User: A tryptophan on a helix, near a cluster of histidines, marks this site on a Planctomycetota peptidase M23 domain-containing protein. The partner is a 75-residue minibinder.

Target: MKPEENTIPESTFKPFFTKHNNFHTYGFKEWVFYPGMLFQNMETWWTDNGLRPTPHEGVDLCFYRDNAGKVRRIDNGTKIPVMYTGNIVHTHDDFLGKSIYIKHNINDKIGNALHTIYGHTTPRNRHDTEKRVREGDIIAEVAAVPENSKVLPHIHITMAWIHKSLPCKKLNWDTIWTSQSVTICNPLEYIDSKLEVS

Starting binder: MKKYSDEELIDIMLKMNGLDIKDYEDFELYLVDIDEDGDRSYQLIMKKKEDNDIVGLSLMRYSDGELFSYIDYPR

Co-folded model of the target and the binder:
């Protein structure tokens, strides 16, 4: 049974991201998305004509426009704030770094809990399961990419409803795509929110 | 627990993902984690001969002997 779409709150991800990271003299104005960075797109953005093995499970953050209008890139070491209060429930290695799974206190009526998943990270400090995090806390940094890599440092964010019957240790990028206990959402409007913080 | 050579694990990972060993070279297999239940996680990095693209595979080897593998890429 699929969760209701209208239960996800707005997130302060964008303002905390801009608050905690140093940017070029002209700051950060807005994210820039090429098609392959977006949810469900089949293209890779780091190769010409490359295709993903499955539709994109989330959104990639790499390019932004500064206040002078110039497109720039984030770098390894860029701080990653968590989108909602919750607990770290799982981590595993991914191609570029580590994937961090956070279960939030946002539930539907049928046993699904909202999770956010942050790919390609160097986790901050420690990563015991059940560690509590609050919205806006820095949980990790963008991982470095290998020398001569085609891909640039970036953040992958997946947003998904995961049913309580799926054990956290079973979570990986295949089960996120294939499990009937997982419903992937488009994270874009929550990552690119208009909310402000002070 | 059954012991696997690196070559055996590479063969298993390729077969589970429908890939032919003839198409790849420069295999690097890493054991990246052993959790508290004894489940083992591996990463395989290899190069596709056709275009020199770098391909990743993940393998979970559960303590009960079950194996699971998938393609791992920059996403």
């Amino acid at each position: 049974m699929k969760p209701e779409e209208n239960t996800i709150p707005e997130s302060t991800f964008k303002p905390f991201f801009t608050k905690h990271n140093n940017f070029h003299t002209y700051g950060f104005k807005e994210w820039v998305f090429y098609p392959g960075m977006l949810f469900q797109n089949m293209e890779t953005w780091w190769t010409d004509n490359g295709l993903r093995p499955t539709p994109h499970e989330g959104v990639d953050l790499c390019f932004y426009r500064d206040n002078a209008g110039k497109v720039r890139r984030i770098d390894n070491g860029t701080k990653i704030p968590v989108m909602y209060t919750g607990n770290i429930v799982h981590t595993h290695d991914d191609f570029l770094g580590k994937s961090i799974y956070i279960k939030h206190n946002i539930n539907d009526k049928i046993g699904n809990a909202l999770h956010t998943i942050y790919g390609h990270t160097t986790p901050r400090n420690r990563h015991d399961t059940e560690k509590r995090v609050r919205e806006g806390d820095i949980i990790a940094e963008v991982a470095a990419v290998p020398e001569n890599s085609k891909v640039l440092p970036h953040i992958h964010i997946t947003m998904a409803w995961i049913h309580k019957s799926l054990p956290c240790k079973k979570l990986n990028w295949d089960t996120i795509w294939t499990s009937q206990s997982v419903t992937i959402c488009n994270p874009l409007e929550y990552i690119d929110s208009k909310l402000e913080v002070s | 627990m059954k012991k696997y050579s690196d070559e055996e694990l590479i063969d298993i990972m390729l077969k589970m993902n429908g890939l032919d060993i003839k198409d790849y070279e420069d295999f690097e297999l890493y054991l990246v984690d052993i959790d508290e239940d004894g489940d083992r996680s591996y990463q395989l990095i290899m190069k596709k001969k056709e275009d020199n693209d770098i391909v990743g595979l993940s393998l979970m080897r559960y303590s009960d002997g079950e194996l699971f593998s998938y393609i791992d890429y920059p996403r």

How do they meet?

Reply: The binder's tail, D72 to R75, lies among the target's loops and histidines. Binder Y70 rests on that tryptophan, W173, while binder D35, D37 and D39 pair with target K169. All structures and outcomes here come from computer models, not measurements. Each round changes the baseline, the best binder so far.

User: The first round changes D to N at positions 35 and 37, and D to E at 72. I claim it binds better. Agree?

Reply: Disagree; it is predicted to bind far worse. No reliable pose emerges. The amides give up the charges facing target K169, and glutamate lengthens a residue fitted against target D94 and F95. Either could be responsible.

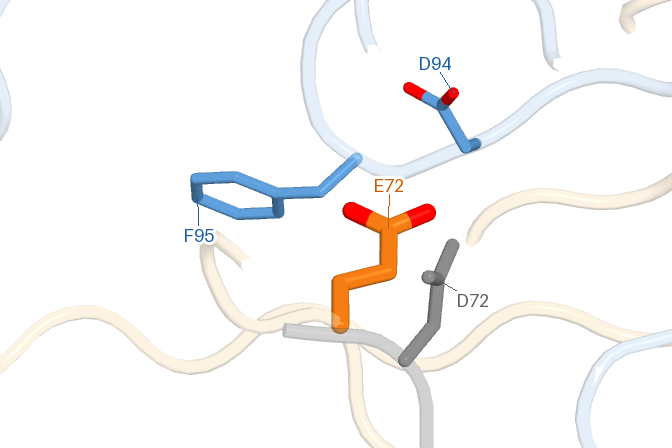
D to E at 72 near target D94 and F95, with old side chains gray, new ones orange and target residues blue. Each close-up shows one of several predicted models, with close polar atoms joined by dashes; only those that persist from model to model count as bonds in the text.

User: With only D to Q at position 72, does the binder hold on differently?

Reply: Yes, its predicted hold weakens. D72 hydrogen-bonds to target F95's backbone, while the glutamine variant cannot be placed confidently. Extra length or lost charge may disturb that fit.

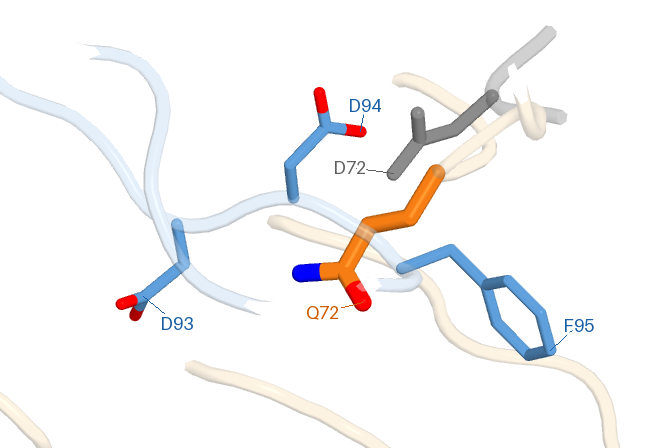
D to Q at 72, beside target D93, D94 and F95.

User: Does R to I at position 75 weaken or strengthen the association?

Reply: It weakens it greatly in the model, leaving the pose uncertain. R75 forms a salt bridge with target E57, lies against H156 and W173, and makes backbone hydrogen bonds to R52, H56 and H156. Isoleucine probably lacks the necessary reach and charge.

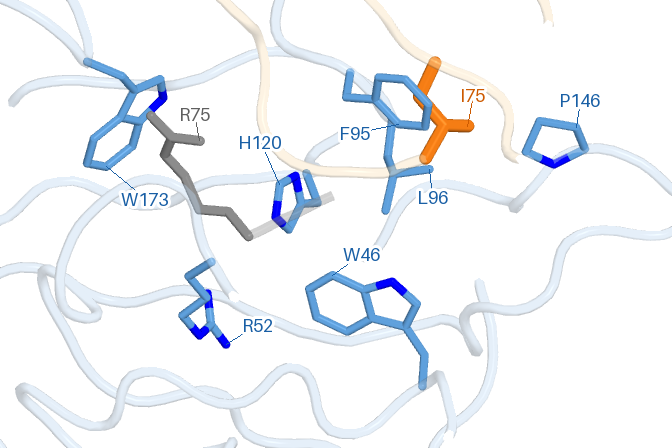
R to I at 75, overlaid on the baseline pose near target R52, H120 and W173.

User: What is the impact of Y to K at position 70 with R to V at 75?

Reply: Predicted binding strength drops sharply, with no dependable pose. Valine cannot replace arginine's salt bridge, and lysine removes the ring covering target N172, W173 and D174. Their effects cannot be separated.

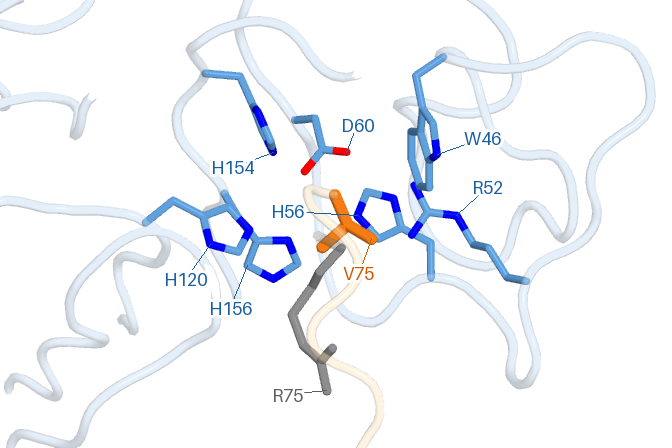
R to V at 75, among target H56, H120, H154 and H156.

User: Should Y to F at position 70 go into affinity maturation?

Reply: Optional; predicted binding is about the same, so the baseline stays. Phenylalanine covers the same target residues, suggesting the hydroxyl is dispensable. Small contact shifts elsewhere bring no net benefit.

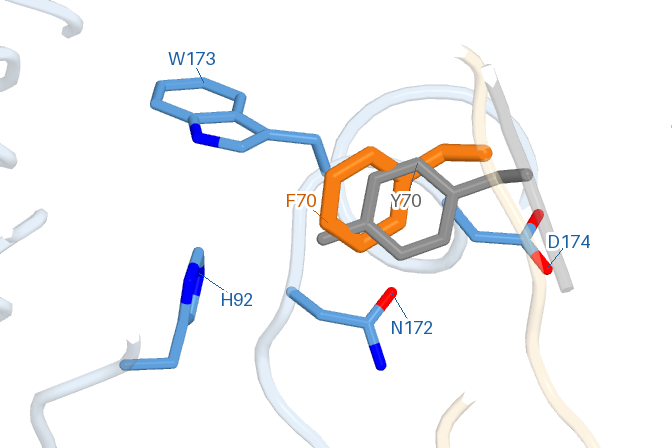
Y to F at 70, against target N172, W173 and D174.

User: Next come F to M at position 68, Y to F at 73 and P to K at 74. Agree that this binds better?

Reply: Disagree; it is expected to bind far worse, and its placement is uncertain. In the baseline, F68 touches target D174, Y73 hydrogen-bonds to target R52, and P74 nestles among target W46, F95 and V151. Lysine plausibly suits that greasy pocket poorly, but no change is isolated.

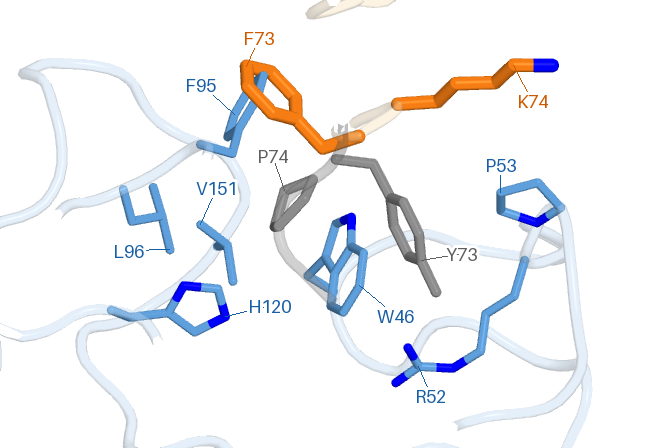
Y to F at 73 and P to K at 74, overlaid on the baseline pose near target W46, R52 and F95.

User: Does D to F at position 72 alter the hold?

Reply: Yes, the computed hold is much weaker, without a convincing pose. Phenylalanine's bulky ring cannot hydrogen-bond, which may spoil the fit against target F95's backbone.

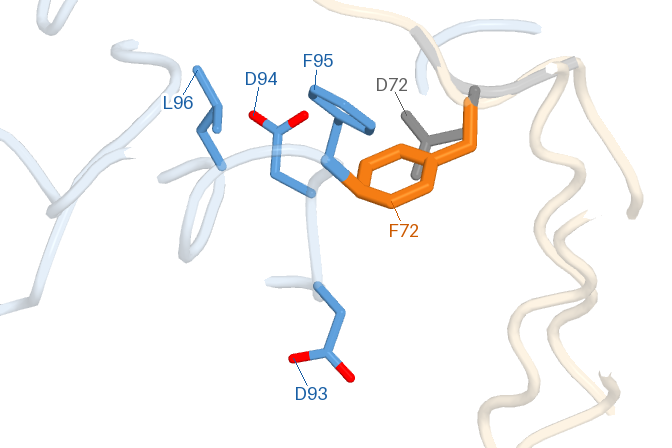
D to F at 72, near target D94, F95 and L96.

User: Do D to N at position 39 and P to A at 74 weaken or strengthen association?

Reply: Neither, by prediction, so the baseline stands. Alanine keeps proline's pocket contacts and backbone hydrogen bonds to target H120 and H154, so a small residue seems sufficient. Binder positions 37 and 39 lose their bridges to target K169, while binder D53 shifts from target K150 to W46 and T47.

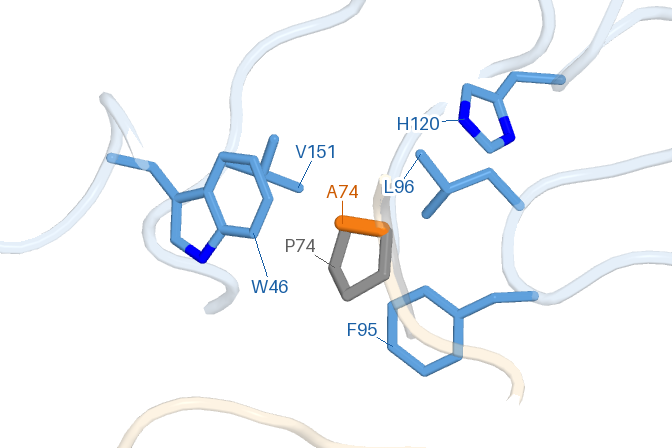
P to A at 74, among target W46, F95 and V151.

User: What does Y to W at position 73 do to binding strength?

Reply: Predicted strength falls steeply, and no trustworthy pose remains. Tyrosine sits against target W46, R52 and P53; the larger indole may not fit there.

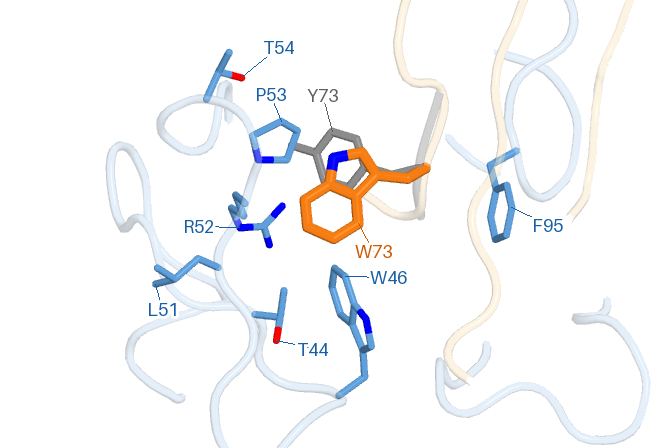
Y to W at 73, near target W46, R52 and P53.

User: Should D to N at position 53, D to E at 72 and P to D at 74 go forward?

Reply: No; together they are predicted to undermine binding badly. The pose is unresolved. Asparagine gives up the salt bridge to target K150, glutamate again lengthens position 72, and aspartate brings charge to a hydrophobic pocket. Any might contribute.

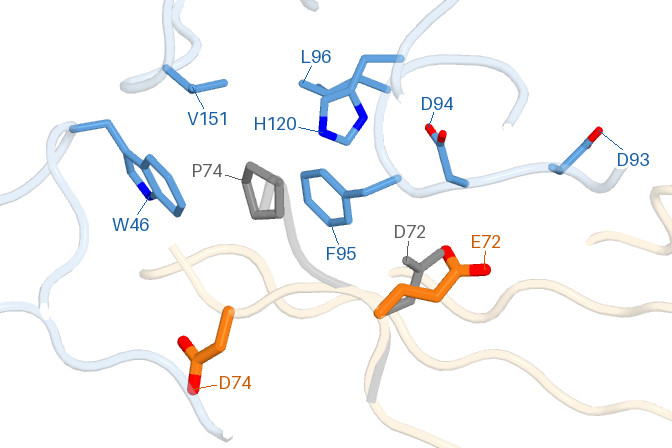
P to D at 74 and D to E at 72, overlaid on the baseline pose near target W46, D94 and F95.

User: I claim M to R at position 16 with M to A at 60 binds better. Agree?

Reply: Agree, it is predicted to bind better and becomes the baseline. Neither methionine has a steady target contact; R16, in a helix, has none either, and A60 only grazes target N172. Binder Y62 gains contacts with target K169 and K170, while binder V32, Q43 and D53 lose theirs. The contacts do not clearly explain the gain.

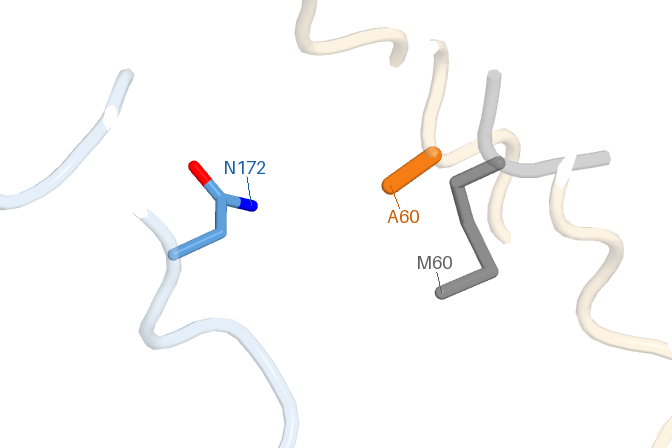
M to A at 60, near target N172.

User: With S to R at position 58, does the hold change?

Reply: Yes, the modelled hold improves, and this becomes the baseline. Serine makes no lasting contact from this strand, whereas arginine reaches target D93 and hydrogen-bonds to D94's backbone. A long, positive side chain likely suits this acidic patch. Binder D72 also picks up contact with target F95.

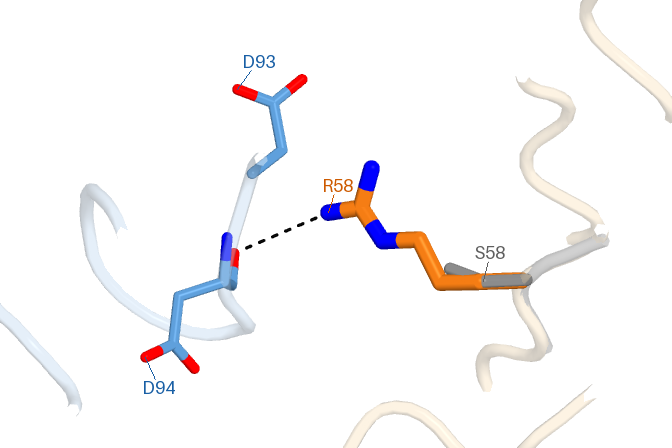
S to R at 58, beside target D93 and D94.

User: Do V to I at position 32 and Y to L at 73 weaken or strengthen association?

Reply: They weaken it in the prediction. I32 merely brushes target D93. Leucine keeps target P53 but loses tyrosine's contact with W46 and hydrogen bond to R52, and binder R75 packs less against target E57. Those losses may matter, though neither change is tested alone.

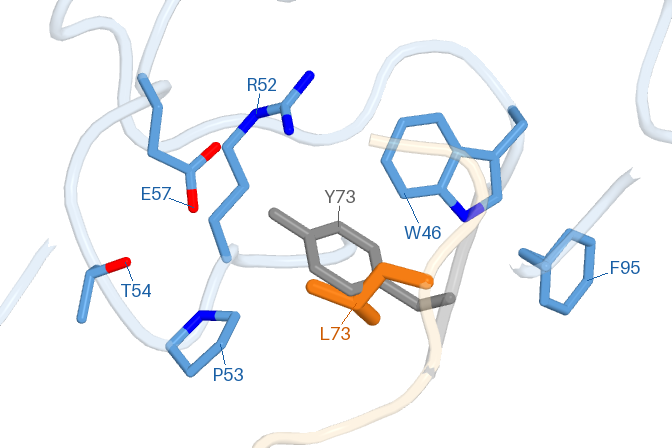
Y to L at 73, near target W46, R52 and P53.

User: What is the impact of K to S at position 22?

Reply: Predicted strength is essentially unaffected, and the change is not kept. Neither side chain steadily contacts the target from this loop.

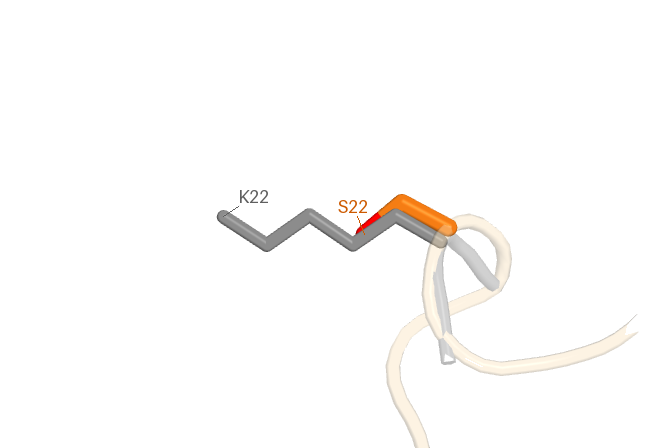
K to S at 22, with no target residue close enough to draw.

User: Should R to V at position 61, F to S at 68 and Y to L at 73 go forward?

Reply: Yes; together they boost predicted binding and form the new baseline. F68 rests on target D174 and T175, whereas serine hydrogen-bonds to N172 and D174, plausibly a better match for that polar surface. Position 61 stays out of contact, L73 again retains only target P53, and binder D35 and Y62 let go of target K169. Leucine appears in both a loss and a gain, so it is evidently tolerable here, but no single change earns the credit.

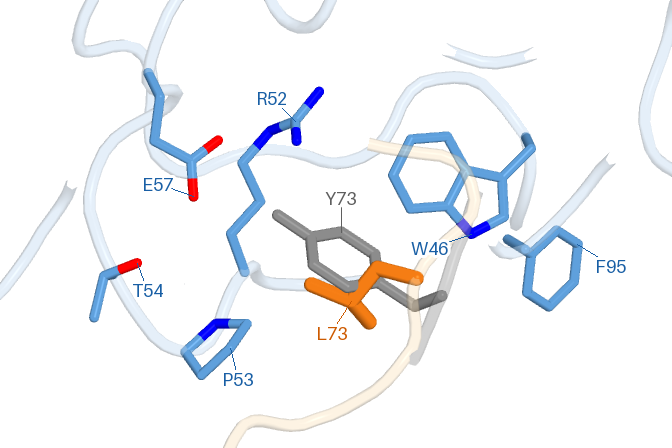
Y to L at 73, alongside target W46, R52 and P53.

User: My claim is that D to Y at position 72 binds better. Agree?

Reply: Disagree; predicted binding is far worse. Tyrosine removes a like-charge approach to target D94 and lies against D93, D94 and F95. But the hydrogen bond to F95's backbone disappears, as does binder R58's to target D94. These bonds seem to outweigh added packing, even with gains at binder D35 and R75.

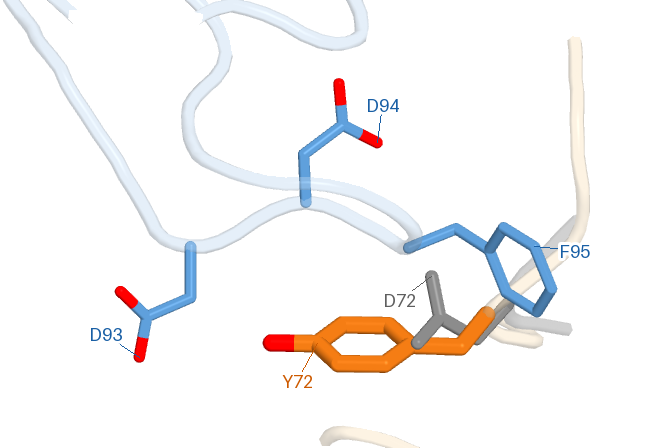
D to Y at 72, against target D93, D94 and F95.

User: Do D to K at position 37, D to L at 64 and Y to K at 70 alter the hold?

Reply: Yes, the expected hold is far weaker, with no credible pose. D37 and D64 pair with target K169 and K170; the changes reverse one charge and erase the other, while removing the ring on target W173. Each is a plausible cause.

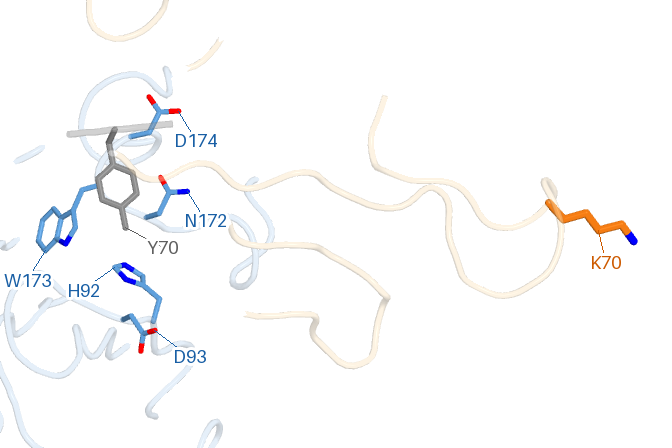
Y to K at 70, overlaid on the baseline pose near target N172, W173 and D174.

User: Which design is best overall, and what does this target want?

Reply: The best carries R16, R58, A60, V61, S68 and L73. It is predicted to bind far better than the start, with a confidently modelled interface.

Final binder: MKKYSDEELIDIMLKRNGLDIKDYEDFELYLVDIDEDGDRSYQLIMKKKEDNDIVGLRLAVYSDGELSSYIDLPR

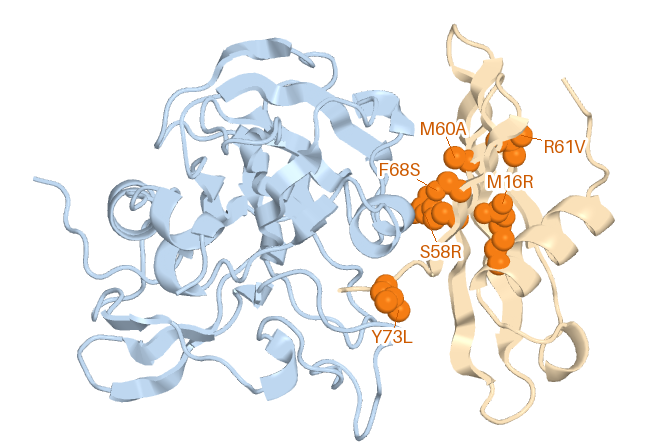
The final complex, with target pale blue, binder pale orange and changed side chains as orange spheres.

The predictions favor a tail with aspartate at 72 bonding to target F95's backbone, compact proline or alanine at 74 beside target W46, F95 and V151, and arginine at 75 reaching target E57 and W173. On the binder's strands, they favor tyrosine or phenylalanine at 70 over target W173, and arginine at 58 against target D93 and D94.

With less certainty, they support serine at 68 facing target N172 and D174, and acidic residues at 37, 39, 64 and 66 facing target K169 and K170. They argue against larger residues at 72, tryptophan at 73 and short hydrophobic residues at 75. Charge at 74 and lysine at 70 also look unfavorable, though both appear only in combined changes.